Designing a minibinder against a DUF4375 domain

An acidic, largely polar protein surface is an awkward thing to bind. Its carboxylates and amides are already well satisfied by water, and a binder must replace the hydrogen bonds it displaces while making use of whatever nonpolar surface is exposed. That was the problem posed by this site on a DUF4375 domain-containing protein from Ilumatobacter sp. All structures and binding effects described here came from computation rather than measurement.

Target sequence: MAGEATTEGGDPWVLYSQLALADPTSWTSAQRALVAIGGLRTEVNNGGFEQYFFNSAGNLAEHAVAAALANGEPALADLVRCAIAVLGNGYTPEWTTRQDMVVEVDSSAFASLDAEFYDLEAVADLDDLMRRLAAAISSA

Starting binder, 63 residues: MTKEEFIELIERNFGKRFPELEKEDKKLIRDFRQENPEVLEKHPHLNLSDPEAADALIEYLRQ

Structure prediction before any mutation:
């Protein structure tokens, strides 16, 4: 069956996990895109956008927007852009500076965006997005 | 704060999602992780609502 041959191309989540532990300076653009989307999904599904921006996965929020837009997921891109806008001019990819700001944000500020993300997970095939991002790494 | 104090913080918040934490506890987590960046490198995802993830972090801290 064709599925057996494609499993050697890698489960996107296995590849994400390996890349997420690697040195970020070693990532190609395609690798960074997969890490950005995988980190977004992991953190928001676990603890909402508040957790996402509190943790280092939030360093890549702008890359997640770009990856979603470039890969035919404009609703996801718009949602992450709106979440970044909650932090306003204070969003930065610099983890410690961002954490200092996030701990002061009212948790309710992300509530409707979190709900929108959970709805998007239910209707958009974000597993397919991850598979497409992983395939782009293999052909790069 | 000490690793032991941070373990106690994890244990008293076990099962909670990050937005459910008291603001004071969020600030303690920030302080500990900024003071101990090697912990961040090993456990970049804070996941107190997942028992396996929380136990793995505690085990790492007790080494």
């Amino acid at each position: 069956m064709a599925g057996e041959a494609t499993t050697e191309g890698g489960d996107p989540w296995v590849l994400y996990s390996q890349l997420a532990l690697a040195d970020p300076t070693s990532w190609t653009s395609a690798q960074r895109a997969l890490v950005a989307i995988g980190g977004l999904r992991t953190e928001v599904n676990n603890g909402g956008f508040e957790q996402y921006f509190f943790n280092s996965a939030g360093n890549l929020a702008e890359h997640a927007v770009a990856a979603a837009l470039a890969n035919g997921e404009p609703a996801l891109a718009d949602l992450v852009r709106c979440a970044i806008a909650v932090l306003g001019n204070g969003y930065t990819p610099e983890w410690t500076t961002r954490q200092d700001m996030v701990v002061e944000v009212d948790s309710s500020a992300f509530a409707s965006l979190d709900a929108e993300f959970y709805d998007l997970e239910a209707v958009a095939d974000l597993d397919d997005l991850m598979r497409r991002l992983a395939a782009a790494i293999s052909s790069a | 704060m000490t690793k032991e104090e941070f373990i106690e913080l994890i244990e008293r918040n076990f099962g909670k999602r990050f937005p459910e934490l008291e603001k004071e506890d969020k600030k303690l987590i920030r302080d500990f992780r900024q003071e101990n960046p090697e912990v961040l490198e090993k456990h970049p995802h804070l996941n107190l609502s997942d028992p396996e993830a929380a136990d793995a972090l505690i085990e790492y801290l007790r080494q």

In the starting model, the binder's second helix set K26, K27 and R30 against the target's E50, E104 and D100, respectively. Binder F18, I29 and R30 lay on target F54, binder R33, Q34 and L40 lay on target W95, and two binder loops reached target N46. Each trial mutated the best binder so far, called the parent sequence, and was compared with it.

The first trial, F18->L, was predicted to bind worse. Leucine touched the same target residues as the loop phenylalanine, E50, Q51 and F54, but probably covered them less well than a broad aromatic ring. The parent sequence was kept.

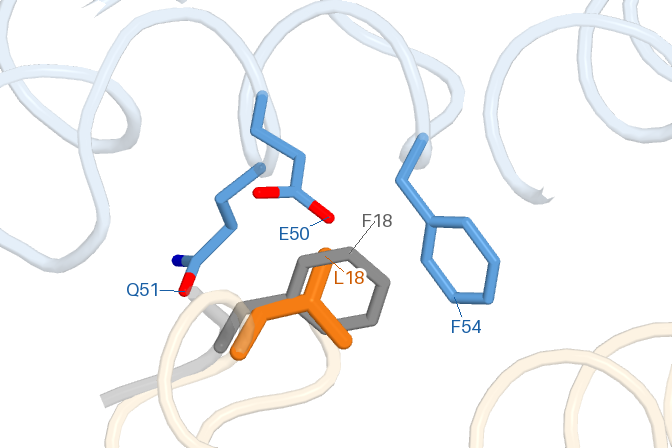
F18->L beside target E50, Q51 and F54, with the old side chain gray, the new one orange and target residues blue. Throughout, dashed lines are the polar contacts of just the one model drawn; only those that persist from model to model count as bonds in the text.

F18->T + R33->I + Q34->Y + L40->M was expected to hurt badly. No reliable placement of the binder emerged. The mutations removed the loop's aromatic ring and altered the helical residues lying on target W95, including the hydrogen-bonding R33 and Q34, so blame could not be assigned to any one.

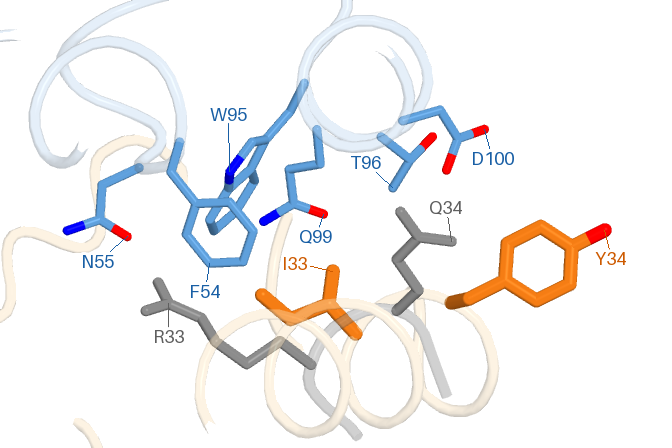
Q34->Y and R33->I with target F54, N55, W95, T96, Q99 and D100.

K26->P + L46->Q was also predicted to bind far worse, and its docking was uncertain. Binder K26 had formed a salt bridge with target E50 and a hydrogen bond with target S107, whereas binder L46 only grazed the surface. Proline can supply neither interaction and tends to disrupt helices, making it the likelier cause, though it was not tested alone.

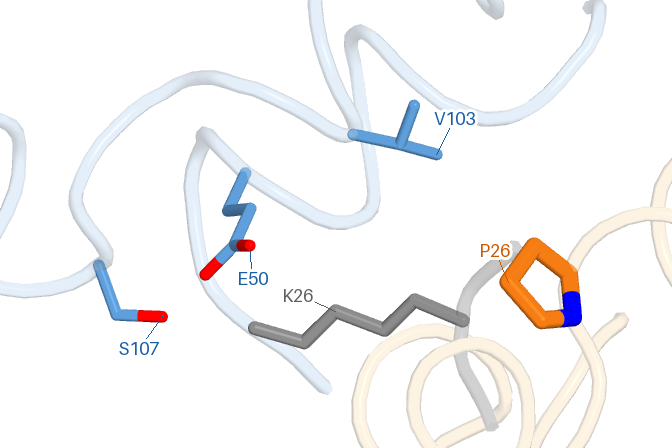
K26->P, laid onto the earlier design's pose, near target E50, V103 and S107.

L46->E alone was expected to enhance affinity, and it entered the parent sequence. The contacts did not explain why. Like leucine, the glutamate in this loop only skirted target N46, Q51 and N55, and this model lacked the hydrogen bond from binder R33 to target N55.

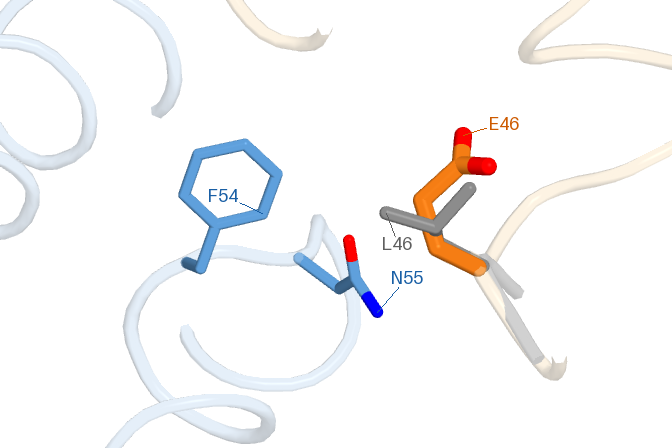
L46->E near target F54 and N55.

Next door, H45->N was predicted to bind better and was carried forward. Histidine had rested on target E43 and N55, while asparagine made no lasting contact. However, binder E46 now lay against target N55 and hydrogen-bonded to the backbone of target S56, despite nearing the like charge of target E43. The smaller residue may have let the loop settle differently.

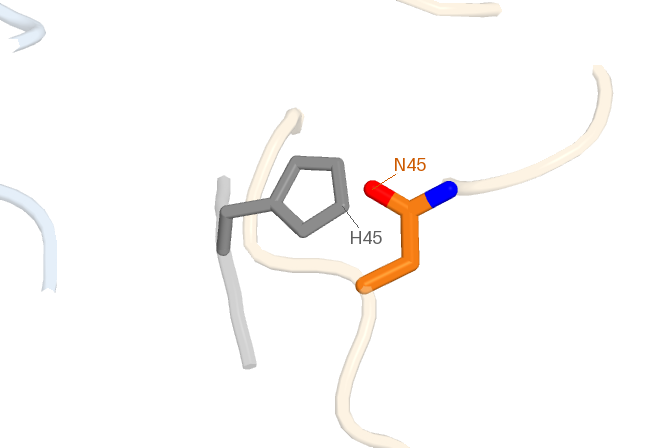
H45->N, with the old binder laid onto the new pose and no target residue close enough to draw.

L61->I, in the fourth helix, was expected to reduce affinity and was dropped. Neither residue had a stable contact with the target, so the interface offered no explanation. A beta-branched side chain may simply have suited the binder's own helix less well.

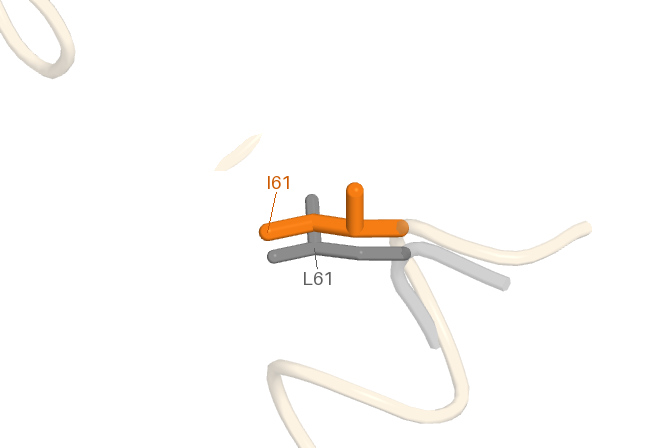
L61->I, with no target residue close enough to draw.

For R17->M + E46->L, the prediction was much worse binding. Binder R17 had hydrogen-bonded to target Y118 and the backbone of target N46, while methionine merely lay on target G47. Leucine gave up the glutamate's hydrogen bonds to target S56, instead touching target F54 and bonding through its backbone to target N55. Binder Q34 also lost its bond to target Q99. The trial could not separate these effects.

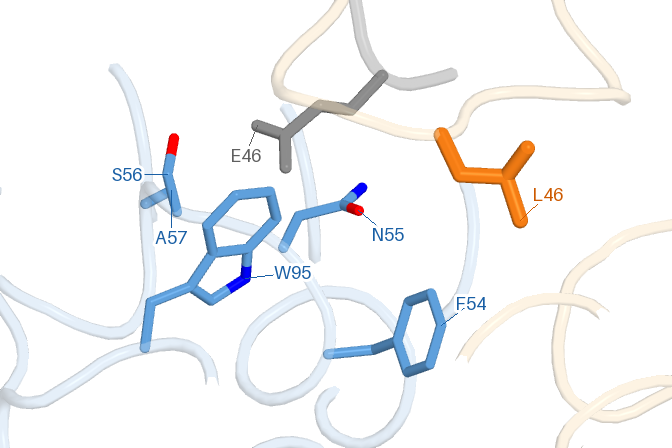
E46->L among target F54, N55, S56, A57 and W95.

R17->L + R30->K + R33->W + L40->W was expected to hurt. Leucine leaned on target N46 without the arginine's hydrogen bonds. Lysine preserved the packing of binder R30 and its salt bridge to target D100, and W40 still met target W95. Binder W33, however, found no steady partner, where arginine in the parent sequence had reached target N55 and W95. Added aromatic bulk had bought no new partners at either position.

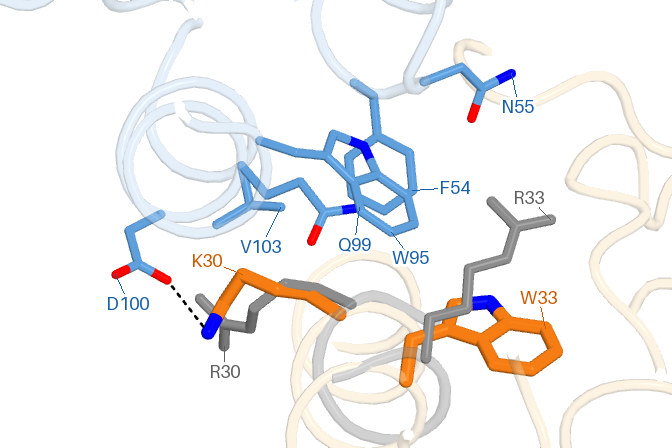
R30->K and R33->W with target F54, N55, W95, Q99, D100 and V103.

The pair R17->L + K27->H was predicted to bind far worse, and no trustworthy complex was obtained. Besides the arginine, it removed a helical lysine that had lain on target V103 and paired with target E104. Histidine is shorter and mostly neutral, so it was plausibly a poor substitute, although its share of the loss was unknown.

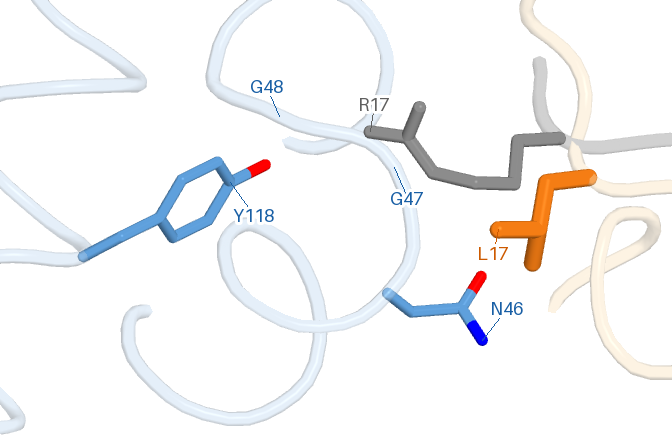
R17->L, laid onto the earlier design's pose, near target N46, G47, G48 and Y118.

L21->I + R33->L + H43->F + E46->L was expected to help, and all four mutations passed into the parent sequence. Binder L33 packed against target F54, replacing the arginine's contacts with target N55 and W95. Binder I21 and F43 stayed clear of the target, and the restored L46 bonded to target N55 through its backbone. Elsewhere, binder P44 gained a backbone hydrogen bond with target S56 and packing on target W95, and binder K23 paired with target D106.

Better nonpolar cover of target F54 and a reseated loop were plausible reasons, but no single mutation could be credited. E46->L had now appeared in both a losing and a winning combination, a reminder that a group's outcome need not describe each member.

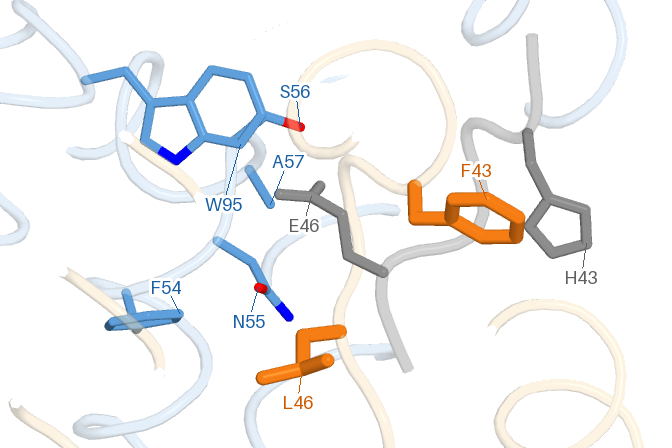
E46->L and H43->F with target F54, N55, S56, A57 and W95.

A large reduction in affinity was expected from Q34->L + P44->Q + L46->K + N47->Y. The binder could not be placed with confidence. Binder Q34 had hydrogen-bonded to target Q99, D100 and the T96 backbone, which a leucine side chain cannot do. The other mutations rebuilt the loop facing target N46, N55, S56 and W95, so either region could have been responsible.

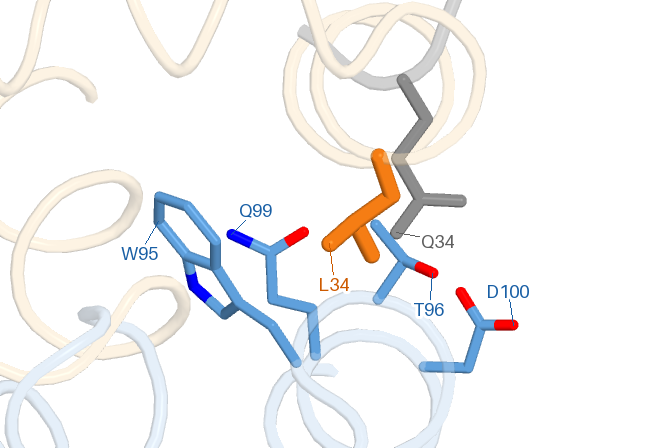
Q34->L, laid onto the earlier design's pose, beside target W95, T96, Q99 and D100.

F14->K + S49->A was predicted to bind better and became the parent sequence. Binder position 14 had no steady target contact before or after, and position 49 only brushed target N46. Binder N47 gained packing on that asparagine, while the salt bridge from binder K23 to target D106 disappeared. Extra positive charge might have suited the acidic target, but the contacts gave no clear account.

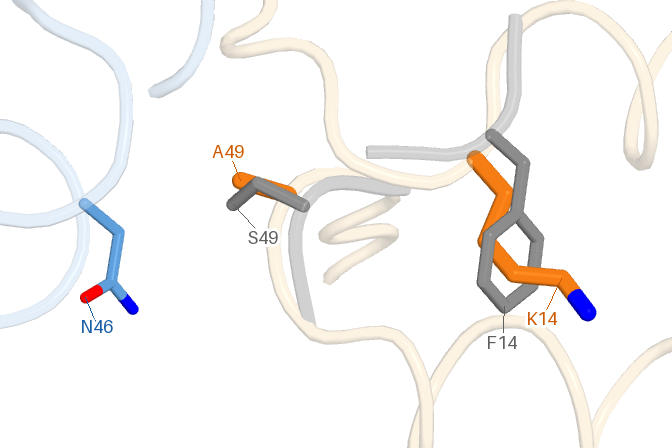
S49->A and F14->K, with target N46.

P19->E was expected to leave affinity about the same, and it was not adopted. The loop proline had rested on target G47, with a backbone hydrogen bond to target S107, whereas glutamate hardly reached either. Those contacts were apparently dispensable.

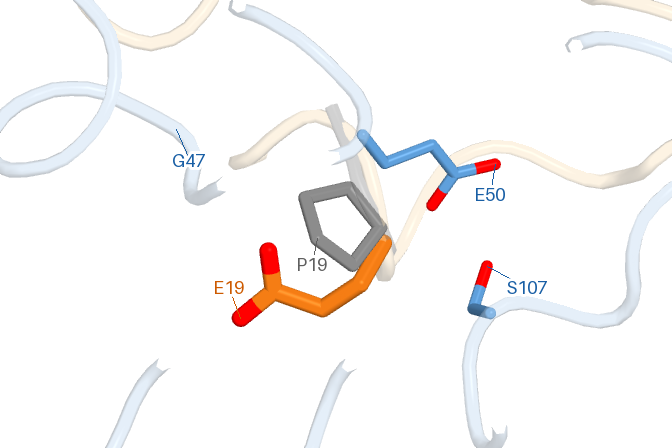
P19->E near target G47, E50 and S107.

R17->A was likewise predicted to bind about as well, and the parent sequence stood. Alanine gave up packing on target G47 and hydrogen bonds to target Y118 and the backbone of target N45 and N46. Such exposed bonds may do little more than replace those to water. Loss of the arginine alone was therefore a doubtful explanation for the earlier combinations that lacked it.

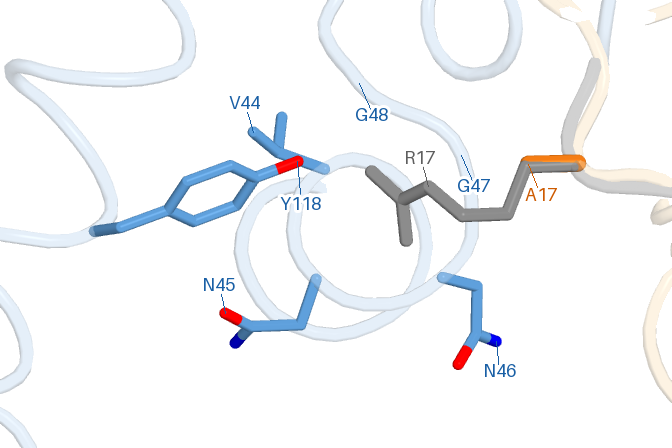
R17->A near target V44, N45, N46, G47, G48 and Y118.

R17->G + Q34->Y was expected to reduce affinity sharply. Neither new residue held on to the target, and the glutamine's hydrogen bonds to target T96, Q99 and D100 were gone. Since alanine had been tolerated at binder position 17, suspicion fell on Q34->Y, although glycine could also have loosened the loop.

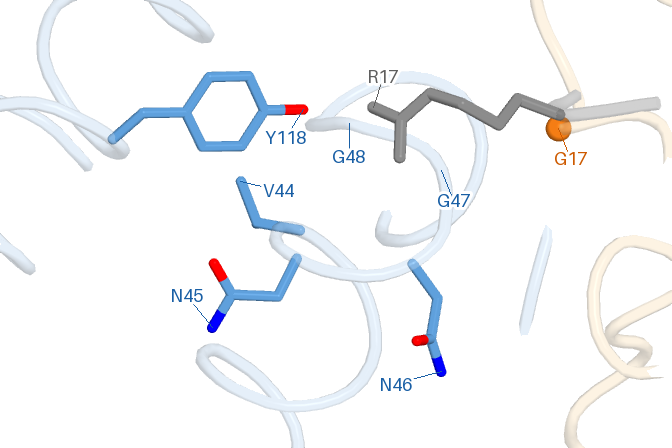
R17->G near target V44, N45, N46, G47, G48 and Y118.

With R30->Y + A49->Q, the design was predicted to bind far worse. Glutamine stayed at the fringe, near target N46 and G47. Tyrosine packed on target Q99, D100 and V103 but lacked the arginine's salt bridge to D100 and its contact with target F54. Binder I29 also left target F54, and binder Q34 lost its bonds to target Q99 and D100, suggesting that the ring disturbed the seating of the helix.

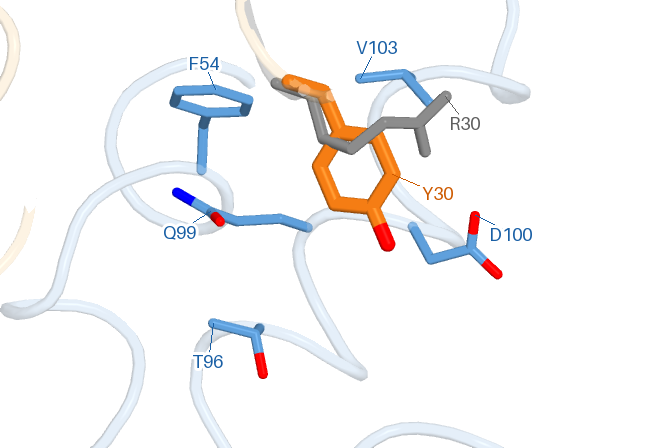
R30->Y among target F54, T96, Q99, D100 and V103.

F18->S + I29->V + R30->E + N47->F was expected to hurt severely, and it yielded no dependable binding geometry. It shrank two binder residues covering target F54, put a negative charge at the position facing target D100, and replaced the asparagine resting on target N46. Any of these could have contributed.

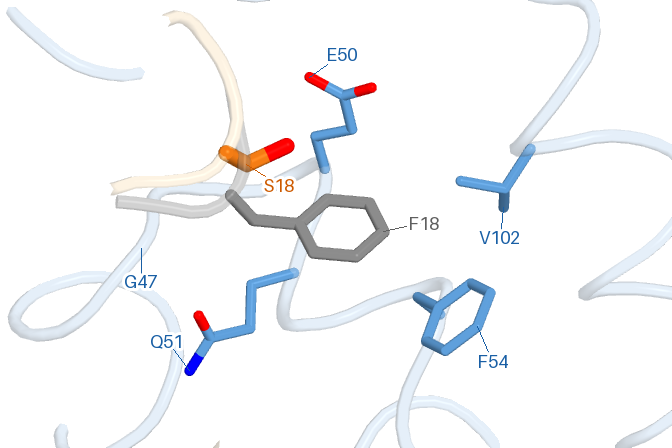
F18->S, laid onto the earlier design's pose, with target G47, E50, Q51, F54 and V102.

K26->E + L40->T was predicted to bind worse. Threonine still touched target W95, but glutamate replaced the salt bridge to target E50 with a like-charge approach and lost the hydrogen bond to target S107. Binder K23 took over the pairing with target E50, perhaps softening the loss. Repulsion was a likely cause, though the smaller threonine may also have mattered.

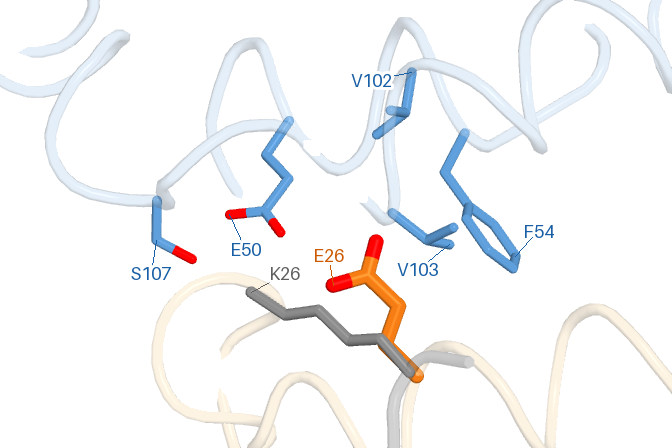
K26->E near target E50, F54, V102, V103 and S107.

The best design was thus the parent sequence established by F14->K + S49->A, and it was predicted to bind far better than the start, with a confidently modelled interface. It carried F14->K + L21->I + R33->L + H43->F + H45->N + S49->A, with position 46 back at leucine.

Final binder: MTKEEFIELIERNKGKRFPEIEKEDKKLIRDFLQENPEVLEKFPNLNLADPEAADALIEYLRQ

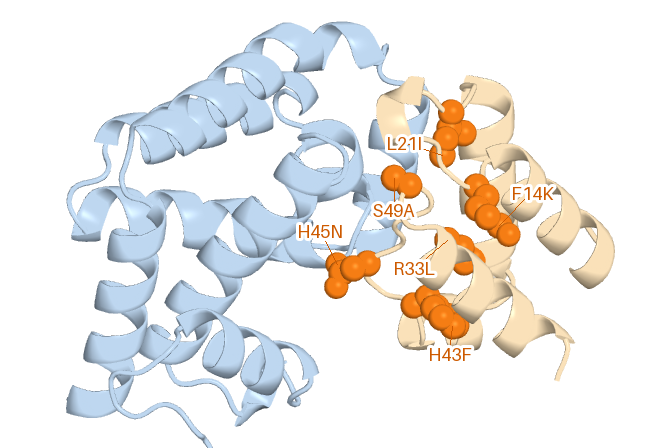
The final complex, with the target pale blue, the binder pale orange and side chains that differ from the start as orange spheres.

For this target, the predictions favored a nonpolar patch over target F54, made of an aromatic ring at binder position 18 and aliphatic side chains at 29 and 33. Around it they favored long, positive side chains at binder 26, 27 and 30, facing target E50, E104 and D100, and a glutamine at 34 bonding to target T96, Q99 and D100. Binder L40 and P44 covered target W95. The loop through binder 44 to 46 met target N55 and S56 partly through its backbone, with asparagine preferred to histidine at 45. Among these preferences, only those at 18 and 45 were isolated by single mutations.

Binder positions 17 and 19 each tolerated a substitution despite their modelled contacts. The predictions argued against shrinking F18, against isoleucine at 61 and, on the evidence of combinations, against proline in the contact helix, acids facing the target's E50 or D100, and bulky rings in place of binder R30 or Q34.